The target is a bacterial protein containing a thioredoxin-like fold, and the sequence used may be just one domain of it. Its binding site combines helical surface with neighbouring loops.

Target sequence: MKIELYRTILCPRCLLVSRALQKIVAHSPHLELETIEVATNLMRTRKAGIKTVPTIKIGNDVLTGLILTPRMIHRFIEKHLQDNDSGPT

The starting binder was a nanobody: QVQLVESGGGLVQAGGSLRLSCAASGAIASKVPITWFRQAPGKEREFVAAVSSSGGITTYLPSVKGRFTISRDNAKNTVYLQMSSLKPEDTAVYYCGGFYLDESRGGKLYYYWGQGTQVTVSS

Predicted structure:
């Protein structure tokens, strides 16, 4: 599952989110993290409709806010892992 | 409120040089990282080069690296793109673009674009 993080090095809050995502991906071999720097990806960031940073994107779904706690990030990722689990039991 | 105005475009023969300028105005102009993009007829706009607000960090499209140099003069609020060894493939409208990150508004991004300047490289 591919996770995108839109951020800029000008944003200290983005560093905290980046560290949290790196830890989660390190323990989950089915997850892939791509970090998109706004300054060098201005067209990509605008085209994706990103209006705030940090923003975590999985498919067409986004998580963004002033404070993104590790719990919020885990919940967002788990939501999308459940979508890949089609077992009815 | 940032306004970006490009200048320095024109007609040049292959192998020639041009320097593009992106003049930024507004109270926060020195805080805006600037990116150059270009758009050739019938093609999508592509990244060319970017410079941080301090001028200390630069990056380039691989096909222009070594030929183009981006630089910044914050005393003049102007970003330059020095283009050398120009090829017909470099013919495009060149745009400067930028963003401002407003932490006081929850990390809101504001995007800014100039009007573009035409660069034509004849063979």
């Amino acid at each position: 599952m591919k996770i995108e993080l839109y951020r800029t090095i000008l944003c200290p809050r983005c560093l905290l989110v980046s560290r949290a995502l790196q830890k989660i991906v390190a323990h989950s071999p089915h997850l892939e993290l791509e970090t998109i720097e706004v300054a060098t990806n201005l067209m990509r960031t605008r085209k994706a409709g990103i209006k705030t940073v940090p923003t975590i994107k999985i498919g067409n779904d986004v998580l963004t806010g002033l404070i993104l706690t590790p719990r919020m990030i885990h919940r967002f990722i788990e939501k999308h892992l459940q979508d890949n689990d089609s077992g009815p039991t | 409120q940032v306004q970006l105005v490009e200048s320095g475009g024109g007609l040049v023969q292959a192998g020639g040089s041009l320097r593009l300028s992106c003049a930024a105005s507004g109270a926060i102009a020195s805080k805006v990282p600037i990116t150059w993009f270009r758009q050739a007829p019938g093609k999508e706009r592509e990244f060319v080069a970017a410079v941080s607000s301090s001028g200390g960090i630069t990056t380039y499209l691989p096909s222009v690296k070594g030929r183009f140099t981006i630089s910044r003069d914050n005393a003049k609020n102007t970003v330059y793109l020095q283009m050398s060894s120009l090829k017909p493939e470099d013919t495009a409208v060149y745009y400067c673009g930028g963003f401002y990150l407003d932490e006081s508004r929850g990390g809101k991004l504001y995007y800014y674009w100039g009007q573009g300047t035409q660069v034509t490289v004849s063979s």

Numbering runs sequentially along each chain, not by an antibody scheme. All structures and effects on binding here were computed by a prediction model, not measured.

Initially, the binder's CDR3 loop reached from the target's L10 and R13 to its helical stretch around V38 to R46 and the loop from I50 to V53. CDR1, CDR2 and framework residues added further contacts.

Round 1 changed the binder's F to Y at position 99 and G to M at position 106, both in CDR3, and the result was less likely to bind, by the model. F99 had nestled among the target's T8, L10, V38, A39 and L42, whereas Y99 kept only T8. M106, like the glycine, merely grazed the target. A hydroxyl may be awkward in this largely nonpolar patch, though neither edit was tested alone.

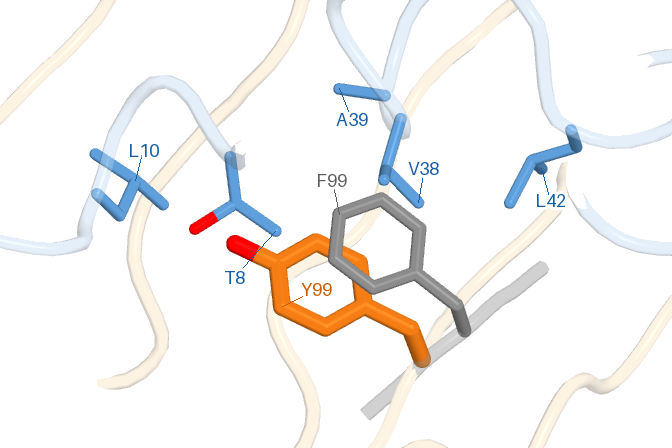
F to Y at position 99 near target T8, L10 and L42, with the old side chain gray, the new one orange and target residues blue. Dashes in these pictures mark polar contacts in a single prediction; the discussion ignores those that don't recur across predictions.

Round 2 repeated both edits and added G to S at position 107, a combination far inferior to the start by the score. The model could not place the binder reliably. G107 had formed a backbone hydrogen bond with the target's V53, and since only the serine distinguished this variant from the previous one, it probably deepened the loss.

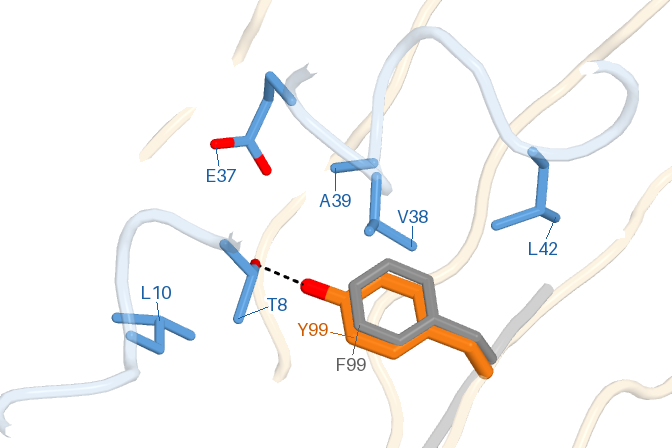
F to Y at position 99, with target T8, V38 and L42.

In round 3, K to E at position 108 was expected to hurt. This CDR3 lysine had skimmed the target's K51 and T52, while glutamate settled against T52. The closer contact does not explain the decline.

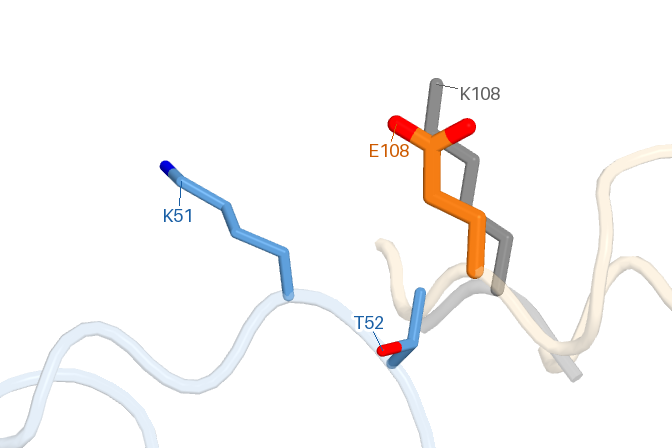
K to E at position 108, beside target K51 and T52.

Round 4 combined F to Y at position 99, R to G at position 105 and G to S at position 107, and was predicted to destabilize the complex. Neither residue at 105 held a steady contact. S107 kept the bond to V53 and added one to the target's R13, so serine could be accommodated here. However, binder residues 33 and 99 both lost the target's L10.

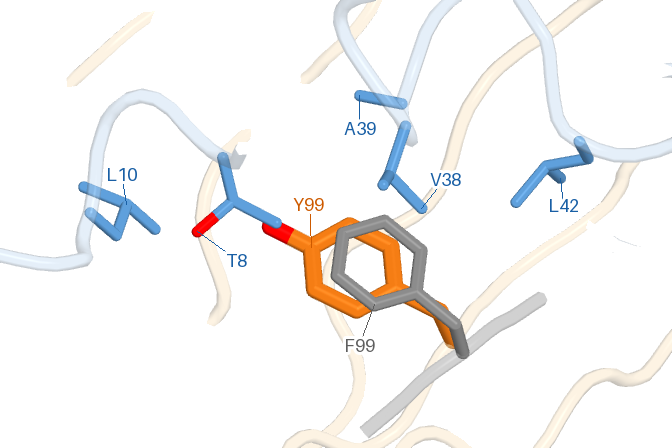
F to Y at position 99, with target L10, V38 and A39.

Round 5, G to V at position 107 alone, made the binder far less likely to bind, by the model. No dependable binding arrangement emerged. Glycine permits close approach and unusual backbone angles, either of which a branched valine could obstruct beside the target's V53.

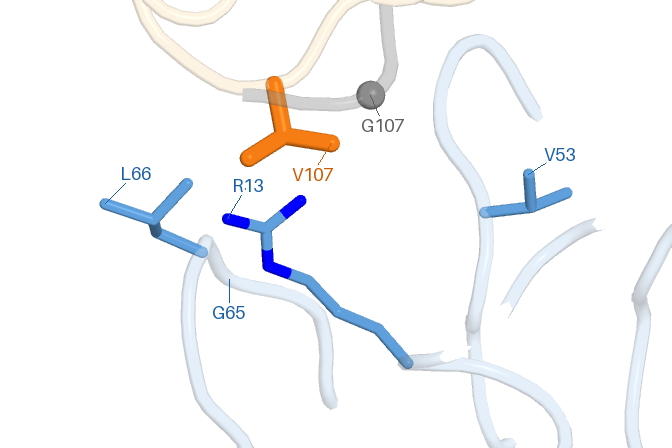
G to V at position 107, near target R13, V53 and L66.

Round 6 brought together P to N at position 33, F to Y at position 99 and G to M at position 106. It was superior by the score and became the best design so far. In CDR1, N33 retained proline's contact with the target's L10. Y99 hydrogen-bonded to T8 and touched V38, A39 and L42, while M106 rested on L66, although the binder's L101 lost V53. Only N33 separated this from round 1, so it made the difference, perhaps by letting CDR1 relax.

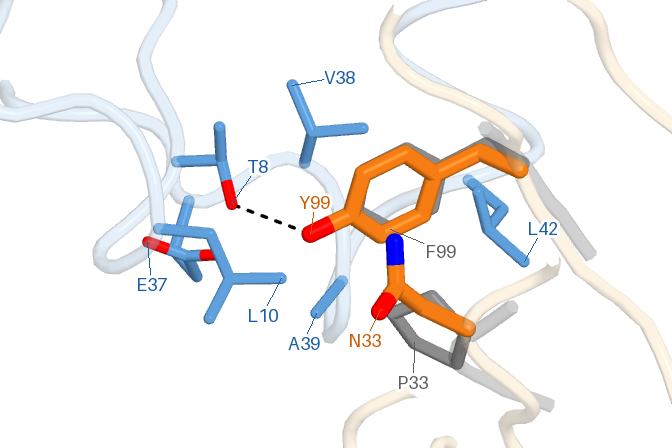
F to Y at position 99 and P to N at position 33, with target T8, L10 and A39.

From that design, round 7 tried G to D at position 107, L to P at position 109 and Y to F at position 111, together expected to hurt greatly. The binder's placement became uncertain. L109 had been bonded to the backbone of the target's K51, and Y111 to that of I50. Proline lacks a backbone NH and phenylalanine a hydroxyl, so both bonds were plausibly at risk, but blame cannot be apportioned.

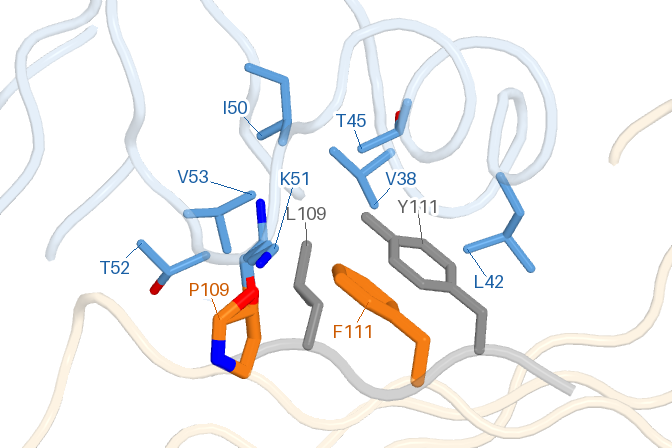
Y to F at position 111 and L to P at position 109, with target I50, K51 and V53.

Round 8, N to V at position 33 with G to Y at position 97, proved inferior by the score. V33 still met the target's L10. At the base of CDR3, G97 had only brushed L42, whereas Y97 reached A39. The binder moved, gaining contact with I9 but losing its T35 hydrogen bond to A39's backbone, possibly to make room for the ring.

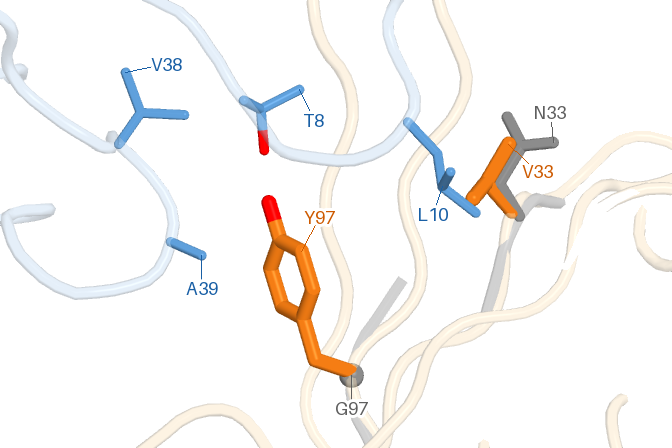
G to Y at position 97 and N to V at position 33 near target L10 and A39, with the old binder laid onto the new pose.

In round 9, T to Y at position 35 was predicted to destabilize the complex severely. This CDR1 tyrosine still bonded to the backbone of the target's A39 and also touched I9. But the binder slid, pulling its framework residues F37 and F47 off L42 and T40. The longer side chain apparently kept the bond at the expense of the surrounding fit.

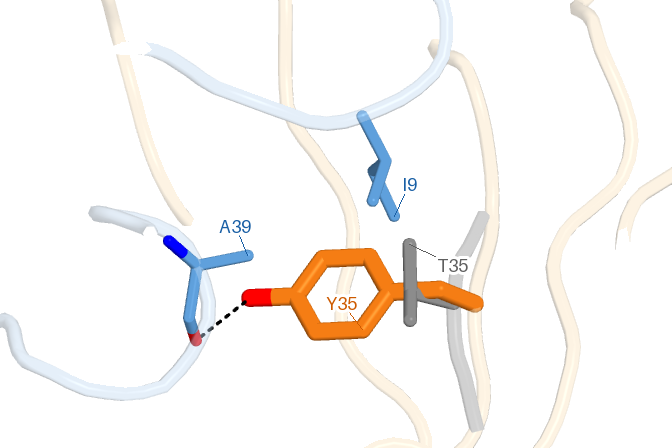
T to Y at position 35 near target I9 and A39, with the old binder laid onto the new pose.

Round 10 made the edits Y to F at position 99 and M to G at position 106, and the result was more likely to bind, by the model. F99 gave up the hydrogen bond to the target's T8 but regained L10, while G106 only skimmed L66. Nonpolar coverage may matter more here than that bond, though the edits were not separated. The best design so far now differed from the start only by N33.

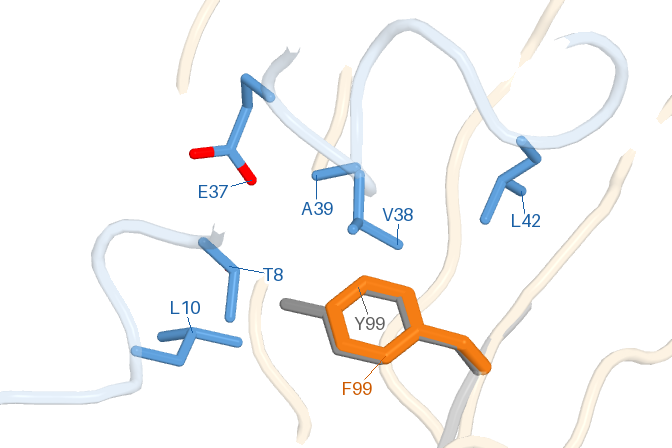
Y to F at position 99, among target T8, L10 and L42.

Round 11, I to W at position 57, was predicted to stabilize the complex and was carried forward. This CDR2 isoleucine had hardly reached the target's L10, whereas tryptophan lay across I9, L10 and A39. Its broad ring probably buried more nonpolar surface, outweighing the binder's loss of the contact between F99 and L10.

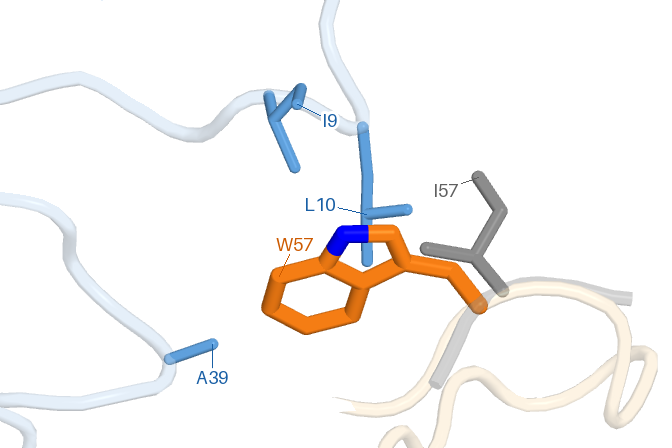
I to W at position 57, with target I9, L10 and A39.

Round 12 paired S to M at position 52 with Y to A at position 111 and was far inferior by the score. In CDR2, M52 touched the target's L10 as serine had, but the binder's W57 lost L10 and A39. Y111 had covered L42, T45 and R46 while bonding to I50, and alanine kept none of this. Either loss could have contributed.

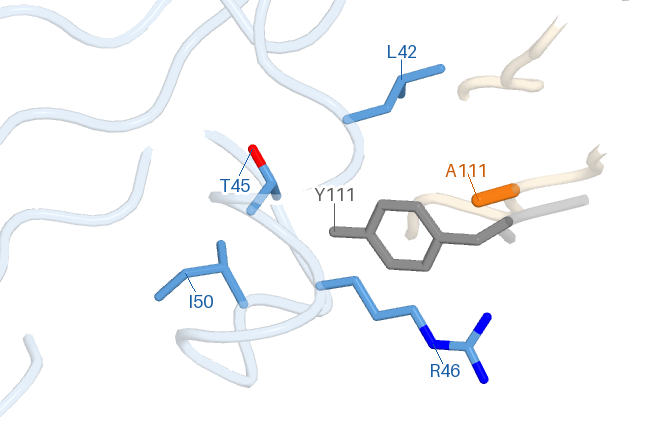
Y to A at position 111, with target L42, T45, R46 and I50.

Round 13 changed L to F at position 109, which was expected to hurt badly. Leucine had fitted against the target's V38, K51 and V53. Phenylalanine kept these and the backbone bond, adding T45, I50 and T52, but the binder's F99 lost T8. Despite touching more, the ring may have overfilled the space.

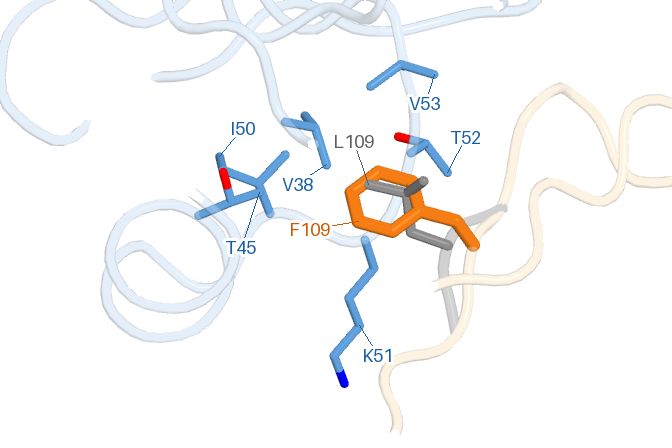
L to F at position 109, among target V38, T45, K51 and V53.

With L to Q at position 109, round 14 was much less likely to bind, by the model. No trustworthy placement was found. Glutamine is near leucine in size, but its polar amide probably suits the target's V38 and V53 poorly. Both shape and hydrophobicity seem to matter here.

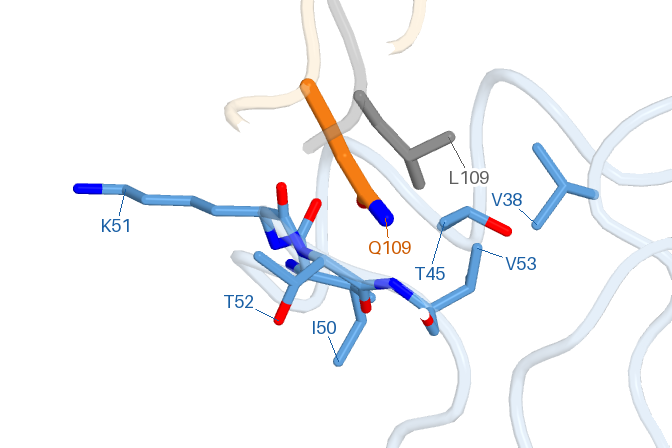
L to Q at position 109 near target V38 and V53, with the variant laid onto the earlier pose.

Round 15 introduced F to M at position 99, L to F at position 101 and G to L at position 107, and was predicted to destabilize the complex greatly. The model could not settle on an interface. L101 had rested against the target's C11. All three replacements were nonpolar, suggesting a problem of shape, and valine at 107 had already been very costly alone.

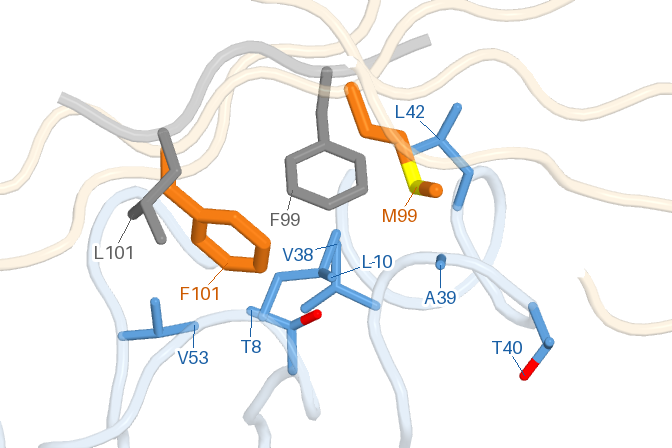
F to M at position 99 and L to F at position 101 near target L10 and V53, with the variant laid onto the earlier pose.

Round 16 made the edits W to I at position 57, T to K at position 59 and F to M at position 99, ending far inferior by the score. I57 only grazed the target's I9 and T40, M99 lost T8, and the binder's Y111 lost T45. In CDR2, K59 drew closer to T40 and hydrogen-bonded to N41, apparently too little to offset removing two aromatic rings.

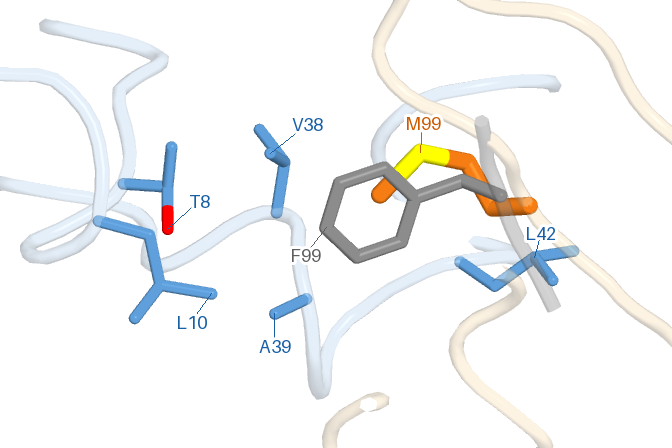
F to M at position 99, with target T8, V38 and L42.

Round 17 combined S to T at position 52, G to R at position 106 and Y to S at position 111, with a large expected cost to binding. T52 of the binder kept the target's L10, though W57 lost it, and R106 stayed peripheral. S111 held no steady contact, suggesting that a short hydroxyl side chain cannot replace tyrosine's reach.

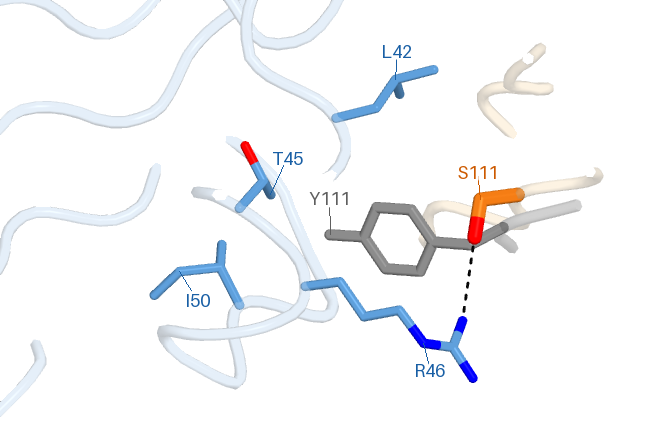
Y to S at position 111, with target L42, R46 and I50.

Round 18, with G to V at position 97, E to Y at position 103 and G to A at position 107, was far less likely to bind, by the model. V97 met the target's L42, and A107 touched V53 while keeping its bond. However, Y103 traded glutamate's salt bridge with R13 for a hydrogen bond to L10's backbone, and the binder's F99 lost T8 and V38. The lost charge pair is one plausible cause.

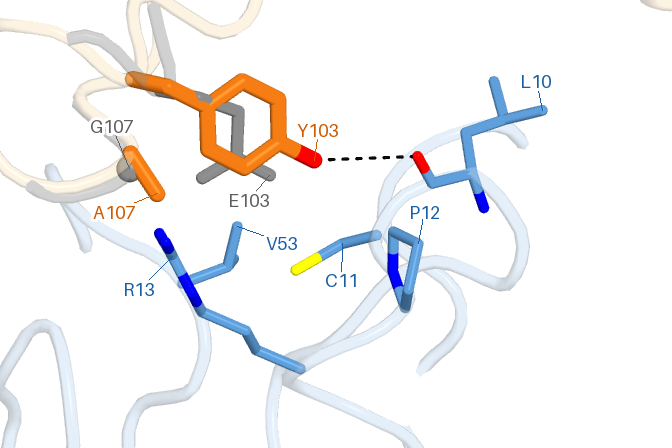
G to A at position 107 and E to Y at position 103, with target L10, R13 and V53.

In round 19, T to A at position 59 and F to K at position 99 were predicted to destabilize the complex sharply. The binder had no reliable position. T59 had only brushed the target's T40, so the likelier cause was placing a charge in the nonpolar patch around V38, A39 and L42.

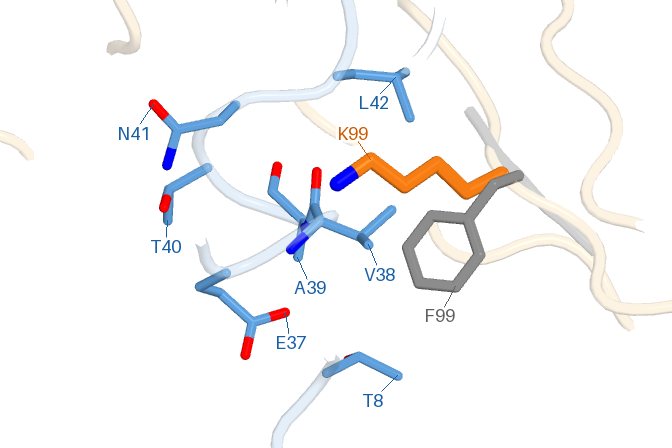
F to K at position 99 near target V38, A39 and L42, with the variant laid onto the earlier pose.

The overall best came from round 11, carrying P to N at position 33 and I to W at position 57. It was far superior to the start by the score, with a confidently predicted interface.

Its sequence: QVQLVESGGGLVQAGGSLRLSCAASGAIASKVNITWFRQAPGKEREFVAAVSSSGGWTTYLPSVKGRFTISRDNAKNTVYLQMSSLKPEDTAVYYCGGFYLDESRGGKLYYYWGQGTQVTVSS

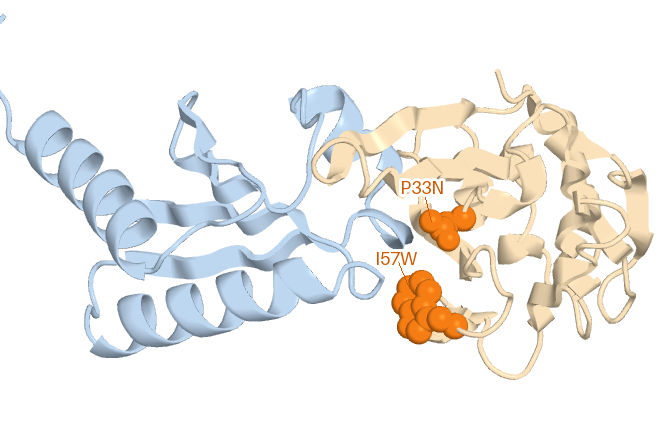
The whole final complex, with the target pale blue, the binder pale orange and side chains that differ from the start as orange spheres.

For this target, the predictions favor well-fitted nonpolar contacts secured by hydrogen bonds to its backbone. The target's I9, L10 and A39 suit a broad aromatic at binder position 57, with asparagine preferred to proline at 33. The patch around V38 and L42 suits phenylalanine at 99, with tyrosine tolerated in some settings. The loop from I50 to V53 suits glycine at 107, leucine at 109 and tyrosine at 111, whose ring also covers the helix. The favored design also retained binder T35 against A39, E103 paired with R13, and framework contacts with T40, L42, M43 and R46.

The predictions argue against bulk at 35, 107 and probably 97, an aromatic or polar residue at 109, and, less directly, a charge at 99 or a small residue at 111. Added contacts often came with a poorer predicted outcome, so each is best judged alongside what it displaces.